# Sequence changes in a helical minibinder against CseB

A loop proline, next to a run of helical side chains, marked the binding site on the transcriptional regulatory protein CseB from Novipirellula artificiosorum. The starting binder had 65 residues and two helices. All structures, and the effect of every sequence change, were predicted by computer and not measured.

Target sequence: MSLHLLLVDTDTDLLATLQRYLERAGYRVSTAESGPQCEEQIRECRPDVLVLEPALPDDWGIKLLKRYSDANAWISVPVVVLSRRSPKHFSIQIEPYHVKPISMSVLIESIEKMAHGSFLM

Starting binder: LTAIEETEGNIDIMTIAYKHWIDGGKNSKDPKERAEYKNEEVPLYGQKIKDSKALLAELERKAAQ

Computed backbone of the complex, before any changes:
């Protein structure tokens, strides 16, 4: 019944903080600190939404976006981008894209929108 | 989340981002990135944190009525 979120970011303080408040809001939350860890977790249990920081080492952020947001992928996971960098840095058009910091209400709204399509209402 | 819990979460997230912007901006080798962090984000974070703390205090005061 509750949505499962996978948060991917190298900032472990941010991961712990987001996990705490999102779990309080009723979500199941897993975290990954790297691209390889993210892929391992997705293989173990596909999340309902991936919350992704694309600024990961070795271009893992772009690799993950191409792999999971492509409509033709074997495993397609809705993605919410939450990044310390503006979208200009990546030259990509991915929505939703949020630059840190984000309010909890905006983050949750984006998560719900992606998990349930364009509108929940 | 209650309004108080949401405001507390927002403060915590902004505080982490503020530390990250300071450290990232100060230590970046790209001068455009340093200028972007310093001139656009760091002053805005400070004010947003102050405003959110004021909102939290007001929400707590109203809850105590």
């Amino acid at each position: 019944m509750s949505l499962h979120l996978l948060l991917v970011d190298t900032d472990t303080d941010l991961l712990a903080t987001l996990q705490r408040y999102l779990e309080r809001a009723g979500y199941r939350v897993s975290t990954a600190e790297s691209g390889p860890q993210c892929e391992e977790q997705i293989r173990e249990c596909r999340p309902d939404v991936l919350v992704l920081e694309p600024a990961l080492p070795d271009d893992w952020g772009i690799k993950l976006l191409k792999r999971y947001s492509d409509a033709n992928a074997w495993i397609s996971v809705p993605v919410v981008v939450l990044s310390r960098r503006s979208p200009k840095h990546f030259s990509i058009q991915i929505e939703p894209y949020h630059v840190k910091p984000i309010s909890m209400s905006v983050l949750i709204e984006s998560i719900e929108k992606m998990a349930h399509g364009s509108f929940l209402m | 989340l209650t309004a108080i819990e949401e405001t507390e979460g927002n403060i915590d997230i902004m505080t982490i981002a503020y530390k990250h912007w300071i450290d990232g901006g100060k230590n970046s080798k790209d001068p455009k990135e340093r200028a972007e962090y310093k001139n656009e984000e760091v002053p805005l974070y400070g004010q947003k944190i102050k405003d959110s703390k004021a909102l939290l205090a007001e929400l707590e005061r109203k809850a105590a009525q």

The proline was P101. Below, residues named in this way belong to the target unless labelled as the binder's, and "position" always refers to the binder. Each variant was compared with the parent sequence, the best design at that point.

## The P101 loop and the second binder helix

The first variant swapped L to V at position 1, N to Y at 10, M to S at 14 and Y to R at 37. The leucine had touched R24, A25 and M104, and the asparagine had met S103 and hydrogen-bonded to the M104 backbone. The methionine had covered P101, and the tyrosine had bonded to R85. Predicted binding was weaker. No reliable pose emerged, so the responsible swap could not be identified.

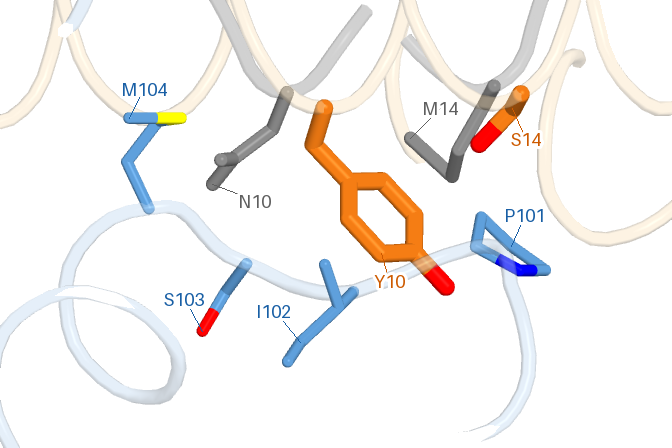
N to Y at position 10 and M to S at 14 near P101 and M104, with old side chains gray, new ones orange and target residues blue. Here and below, any dashes link polar atoms that lie close in one sampled model; the text goes by what most predictions agree on, which may be fewer bonds.

The next combined L to Q at position 1, N to L at 10, W to Y at 21 and Y to F at 37, the tryptophan having rested against R84. It underperformed in silico, and its placement was again uncertain. Leucine and phenylalanine cannot make the side-chain hydrogen bonds of the residues they replaced, which may have contributed.

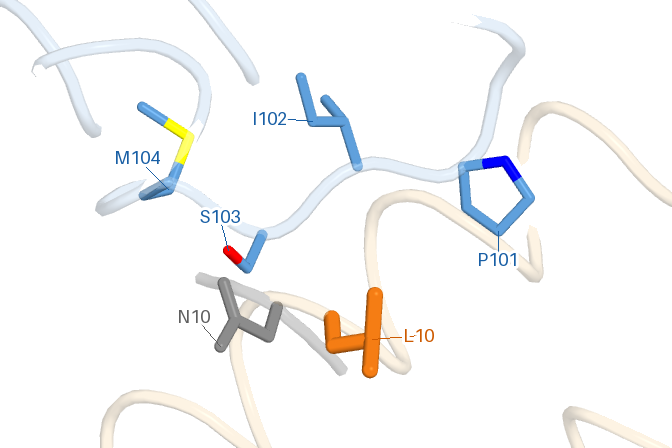
N to L at position 10 beside target residues P101 to M104.

A single swap, E to L at position 41, changed a helix 2 residue with no stable target contact. The modelled interaction became much stronger. The leucine also stayed clear of the target, but binder W21 now lay against P101. The effect was probably indirect, perhaps through better packing between the binder helices. This variant became the parent sequence.

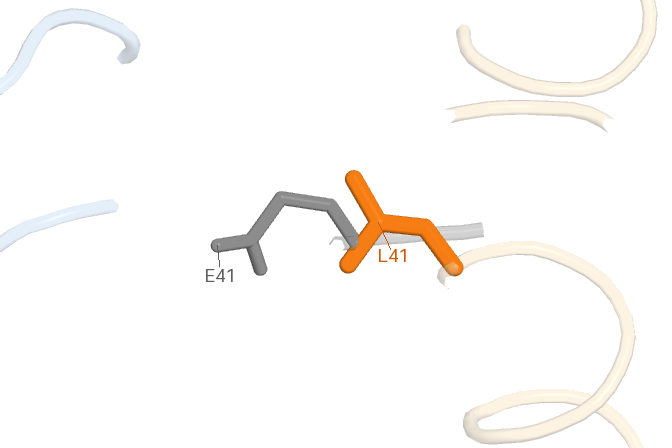
E to L at position 41, with no target residue close enough to be drawn.

## The edge near D11 and K100

H to Q at position 20 was paired with W to Y at 21. The histidine had no consistent partner, while the tryptophan covered P101. The pair was predicted to be neutral and was not kept. Glutamine hydrogen-bonded to D11 and tyrosine only grazed K100 and P101, so a gain and a loss may have cancelled.

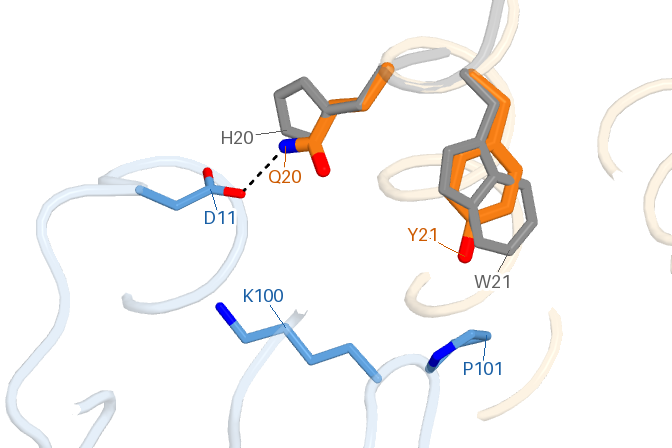
H to Q at position 20 and W to Y at 21 near D11, K100 and P101.

The same histidine was then changed alone, H to N at position 20, giving a poorer predicted binder. Asparagine also bonded to D11, but binder W21 moved from P101 to R84 and K100, and the salt bridge from binder E33 to R85 disappeared. The shorter amide may have reached D11 at the expense of its neighbors.

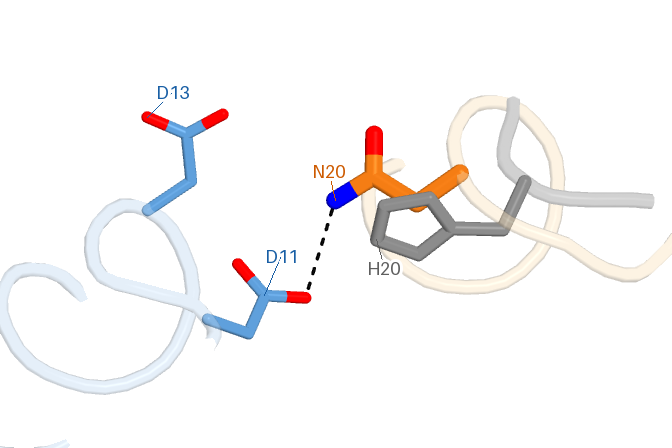
H to N at position 20 near D11 and D13.

Another variant carried L to N at position 1, E to I at 8, I to A at 16 and W to T at 21. The glutamate had lain against Y21 and the isoleucine against D13, L14 and T17, alongside the leucine and tryptophan contacts already described. The set was predicted to be strongly deleterious. Positions 1 and 21 disengaged, position 8 only brushed Y21, and alanine retained just D13. The binder shifted, drawing positions 13 and 17 off P101, plausibly because so much nonpolar surface had been removed.

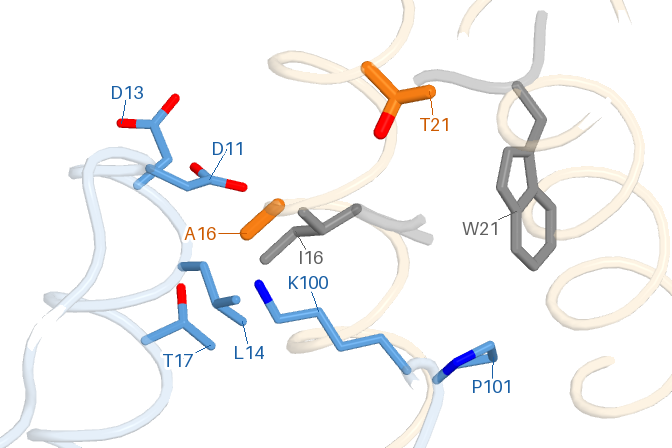
I to A at position 16 and W to T at 21 near D13, L14, T17 and P101.

H to R at position 20 came with W to Y at 21, L to K at 41 and S to A at 52. Of the original residues, only the tryptophan steadily touched the target, at P101. The modelled interaction weakened. Arginine formed salt bridges with D11 and D13, but tyrosine settled against R84 and K100, and the bridge to R85 was lost. Removing the leucine at 41 may have outweighed the new charge pairing.

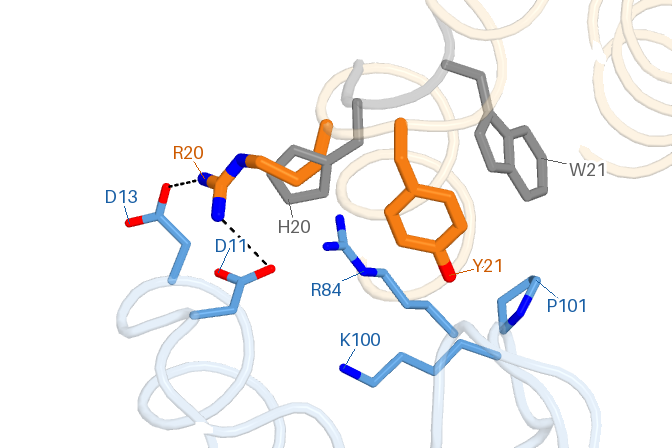
H to R at position 20 and W to Y at 21 near D11, D13, R84 and K100.

## The surface around Y21 and M104

G to M at position 9 was tested with H to A at 20, W to F at 21 and E to R at 33. The glycine had lightly touched Y21 and M104, the histidine had been free, the tryptophan had covered P101, and the glutamate had paired with R85. Predicted binding was much weaker, with no dependable pose. Crowding at position 9 and repulsion from R85 were both possible causes.

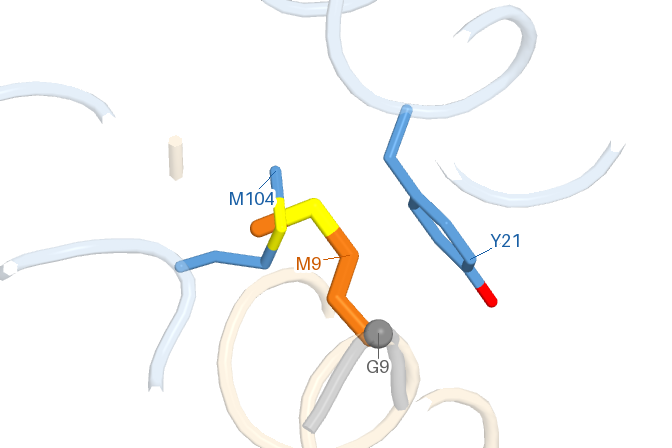
G to M at position 9 near Y21 and M104.

That glycine and glutamate were next changed without the others, G to F at position 9 and E to W at 33. The result was a far poorer predicted binder. Phenylalanine reached L18, Y21, S103 and M104, and tryptophan met H89. However, positions 10 and 13 lost their hold on M104, and position 16 left D13. The ring at 9 appeared to wedge the helix away from the target, although the salt bridge was also removed.

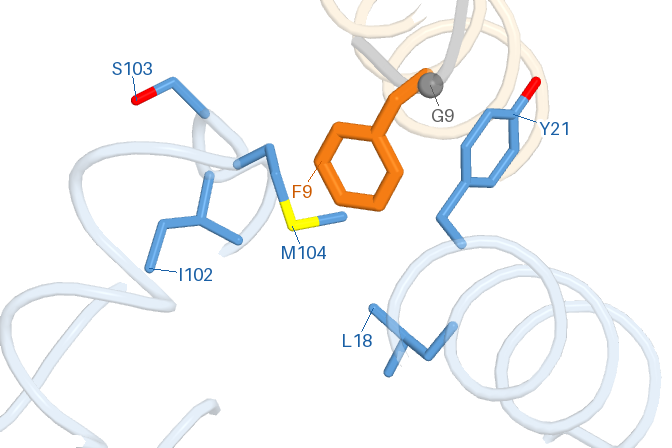
G to F at position 9 among L18, Y21, S103 and M104.

A further variant combined E to R at position 8, N to I at 10, H to Q at 20 and E to H at 33. These swaps replaced the residues meeting Y21, the M104 backbone and R85, along with the free histidine. It underperformed badly in silico and could not be placed with confidence. Isoleucine's inability to supply the side-chain hydrogen bond was one candidate explanation.

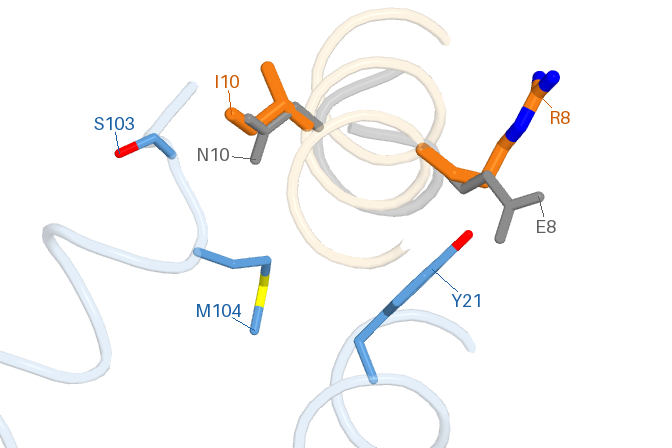
E to R at position 8 and N to I at 10 near Y21, S103 and M104.

E to M at position 5 replaced a glutamate that lay against R24 and formed a salt bridge with it. It was accompanied by K to R at 62, away from the interface. The pair was predicted to be beneficial and was carried forward. Methionine lay across Y21 and R24, binder E8 took over the salt bridge, and binder L1 left R24 and M104. Nonpolar contact had apparently been added without sacrificing charge pairing, though neither swap was tested alone.

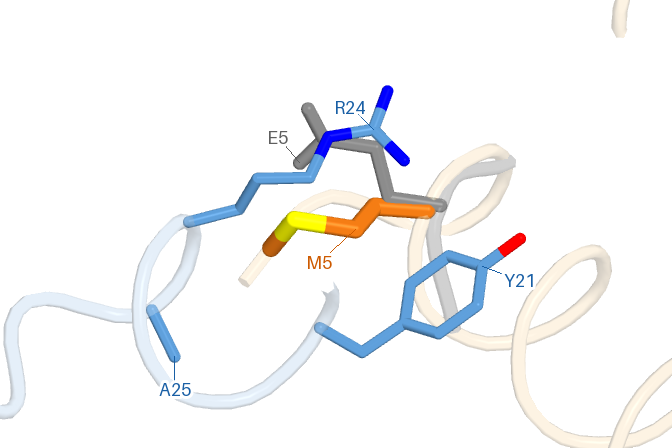
E to M at position 5 near Y21, R24 and A25.

D to E at position 12 was joined by A to I at 17. The aspartate had formed a salt bridge with R20 and a hydrogen bond with Y21, and the alanine had sat on P101. Predicted binding weakened. Glutamate preserved both polar links and reached T17, but isoleucine met L14 and K100 instead of P101. Position 1 lost I108 and position 8 lost R24, suggesting that the larger side chains had displaced the helix slightly.

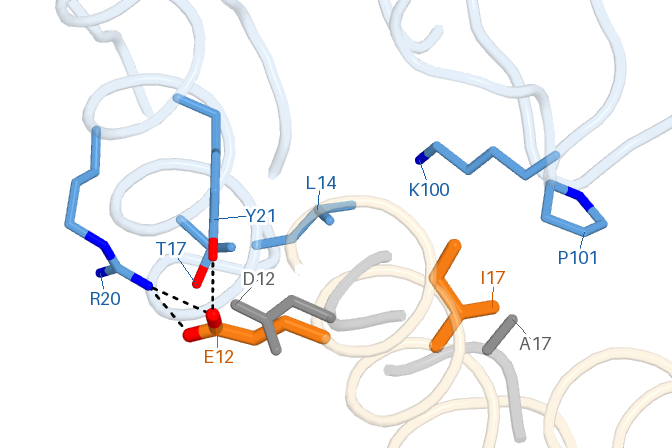
D to E at position 12 and A to I at 17 near R20, Y21, K100 and P101.

The following variant swapped E to F at position 8, N to M at 10, E to T at 33 and Y to V at 45. The old residues had engaged Y21 and R24, S103 and M104, R85, and P101, respectively. These changes were predicted to be highly deleterious and left the binding mode unresolved. As in the earlier unresolved variants that changed position 10, loss of the asparagine was a suspect.

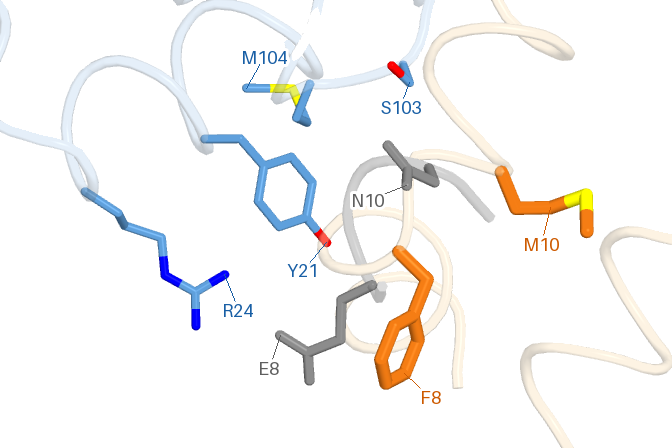
E to F at position 8 and N to M at 10, overlaid on the parent pose near Y21, R24, S103 and M104.

L to F at position 1 was combined with E to N at 8, D to E at 12 and Y to I at 45. The leucine had by now touched only I108, the acids had engaged R24, R20 and Y21, and the tyrosine had met P101. This was a poorer predicted binder. Phenylalanine spread over Y21, R24, A25, M104 and I108, and positions 12 and 45 kept their partners. Position 8 lost its salt bridge, position 5 left Y21 and position 16 left T17, which may have offset the broader contact.

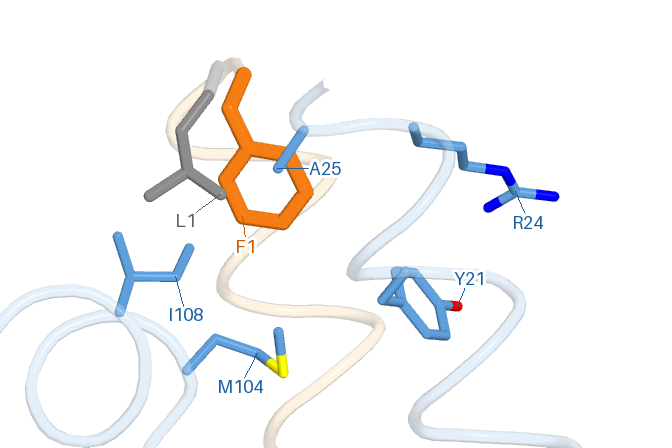
L to F at position 1 among Y21, R24, A25, M104 and I108.

## The P101 contact and the length of helix 1

E to V at position 6 removed a hydrogen bond to S105, while A to M at 17 enlarged the residue on P101. Predicted binding was essentially unchanged, and the parent sequence was retained. Valine only skimmed M104 and S105, methionine touched both K100 and P101, and position 13 gained L14. The flexible methionine seemed to be accommodated.

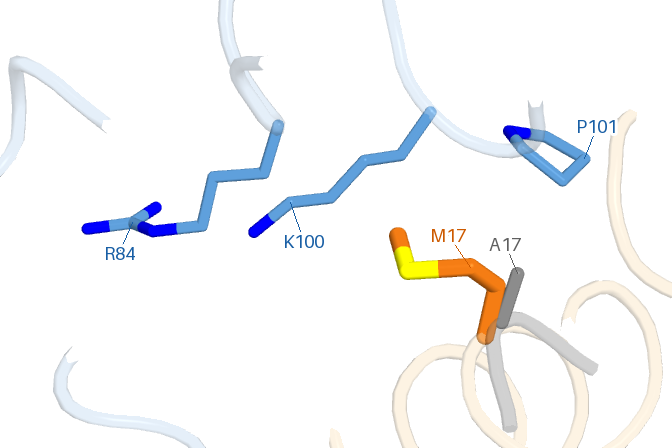
A to M at position 17 near R84, K100 and P101.

The alanine on P101 was then changed alone, A to T at position 17. The modelled interaction became much weaker. Threonine still touched P101, so the contacts did not explain the drop. Like isoleucine and unlike methionine, threonine branches close to the backbone, which may have suited this helical site poorly.

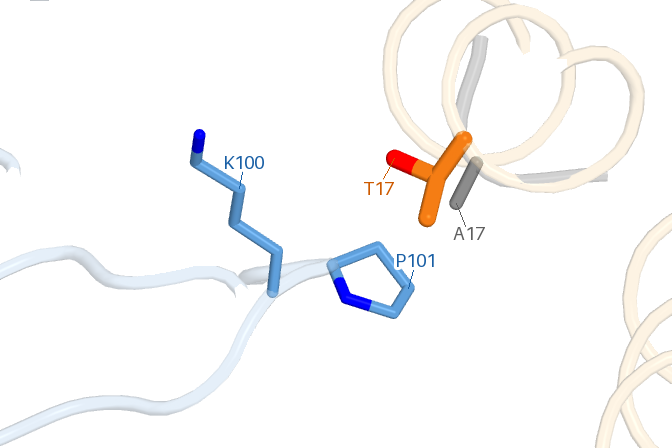
A to T at position 17 near K100 and P101.

Another variant swapped L to M at position 1, H to Q at 20, W to Y at 21 and G to K at 24. In the parent sequence, the leucine touched I108, the histidine now bonded to D11, the tryptophan met P101 and the glycine had no partner. The variant outperformed it in silico and replaced it. Methionine reached Y21, A25, M104 and I108, glutamine kept the D11 bond, and tyrosine grazed K100 and P101. The swaps at 20 and 21 had been neutral earlier, so the gain more likely came from the methionine or from the lysine, which made no steady contact but may have stabilized the helix.

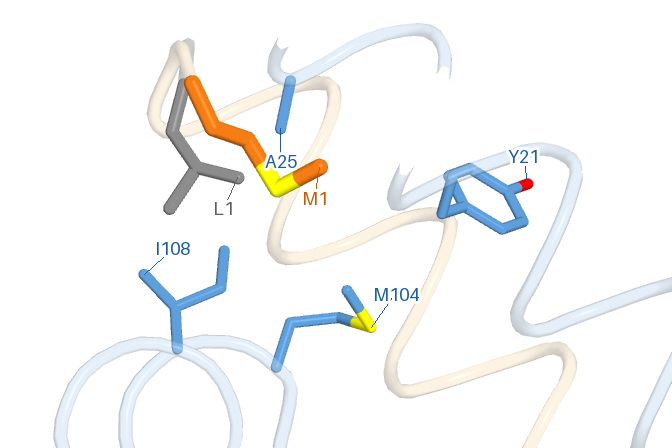
L to M at position 1 among Y21, A25, M104 and I108.

Y to F at position 21 removed the hydroxyl from the binder ring that grazed K100 and P101. The swap was predicted to be neutral and was not adopted. Phenylalanine sat more fully on P101, suggesting that neither the hydroxyl nor closer contact mattered much here.

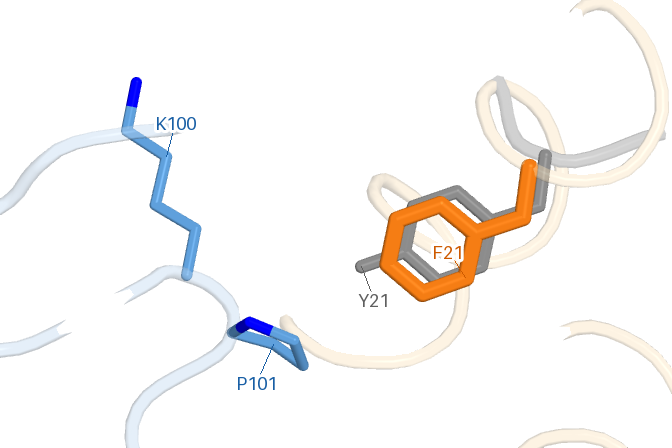
Y to F at position 21 near K100 and P101.

E to L at position 6 and D to Y at 12 replaced the partner of S105 and the aspartate linking R20 and Y21. Predicted binding fell sharply, and no trustworthy pose was found. Because valine had been tolerated at position 6 in another combination, losing the aspartate was the likelier cause.

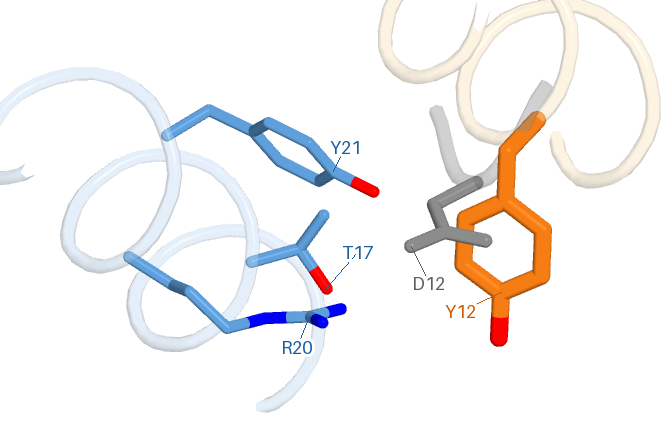
D to Y at position 12 near T17, R20 and Y21.

## What the target favored

The best design was the variant that introduced methionine at position 1. It retained the swaps at positions 1, 5, 20, 21, 24, 41 and 62, had a confidently modelled interface, and was a far better predicted binder than the starting sequence.

Final binder: MTAIMETEGNIDIMTIAYKQYIDKGKNSKDPKERAEYKNELVPLYGQKIKDSKALLAELERRAAQ

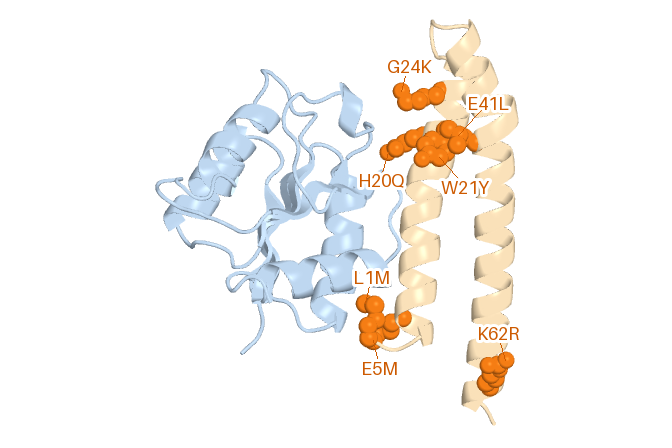
The final complex, with the target pale blue, the binder pale orange and side chains differing from the start as orange spheres.

The predictions favored an interface carried mainly by helix 1. Binder I13, M14 and A17, with binder Y45 from helix 2, surrounded P101, and binder I16 covered D13, L14 and T17. Methionines at positions 1 and 5 suited the patch formed by Y21, R24, A25, M104 and I108. Leucine at 41 helped without touching the target, and position 21 accepted tyrosine or phenylalanine.

The favored polar residues were asparagine at 10 for the M104 backbone, aspartate at 12 for R20 and Y21, and glutamine or histidine at 20 for D11. Glutamate at 6 bonded to S105 but appeared more replaceable.

The clearest things to avoid were threonine at 17 and asparagine at 20, each deleterious alone in silico. Every variant that enlarged the glycine at 9 or replaced the residue at 8, 10, 12 or 33 was also a poorer predicted binder, although those swaps were only tested in combination.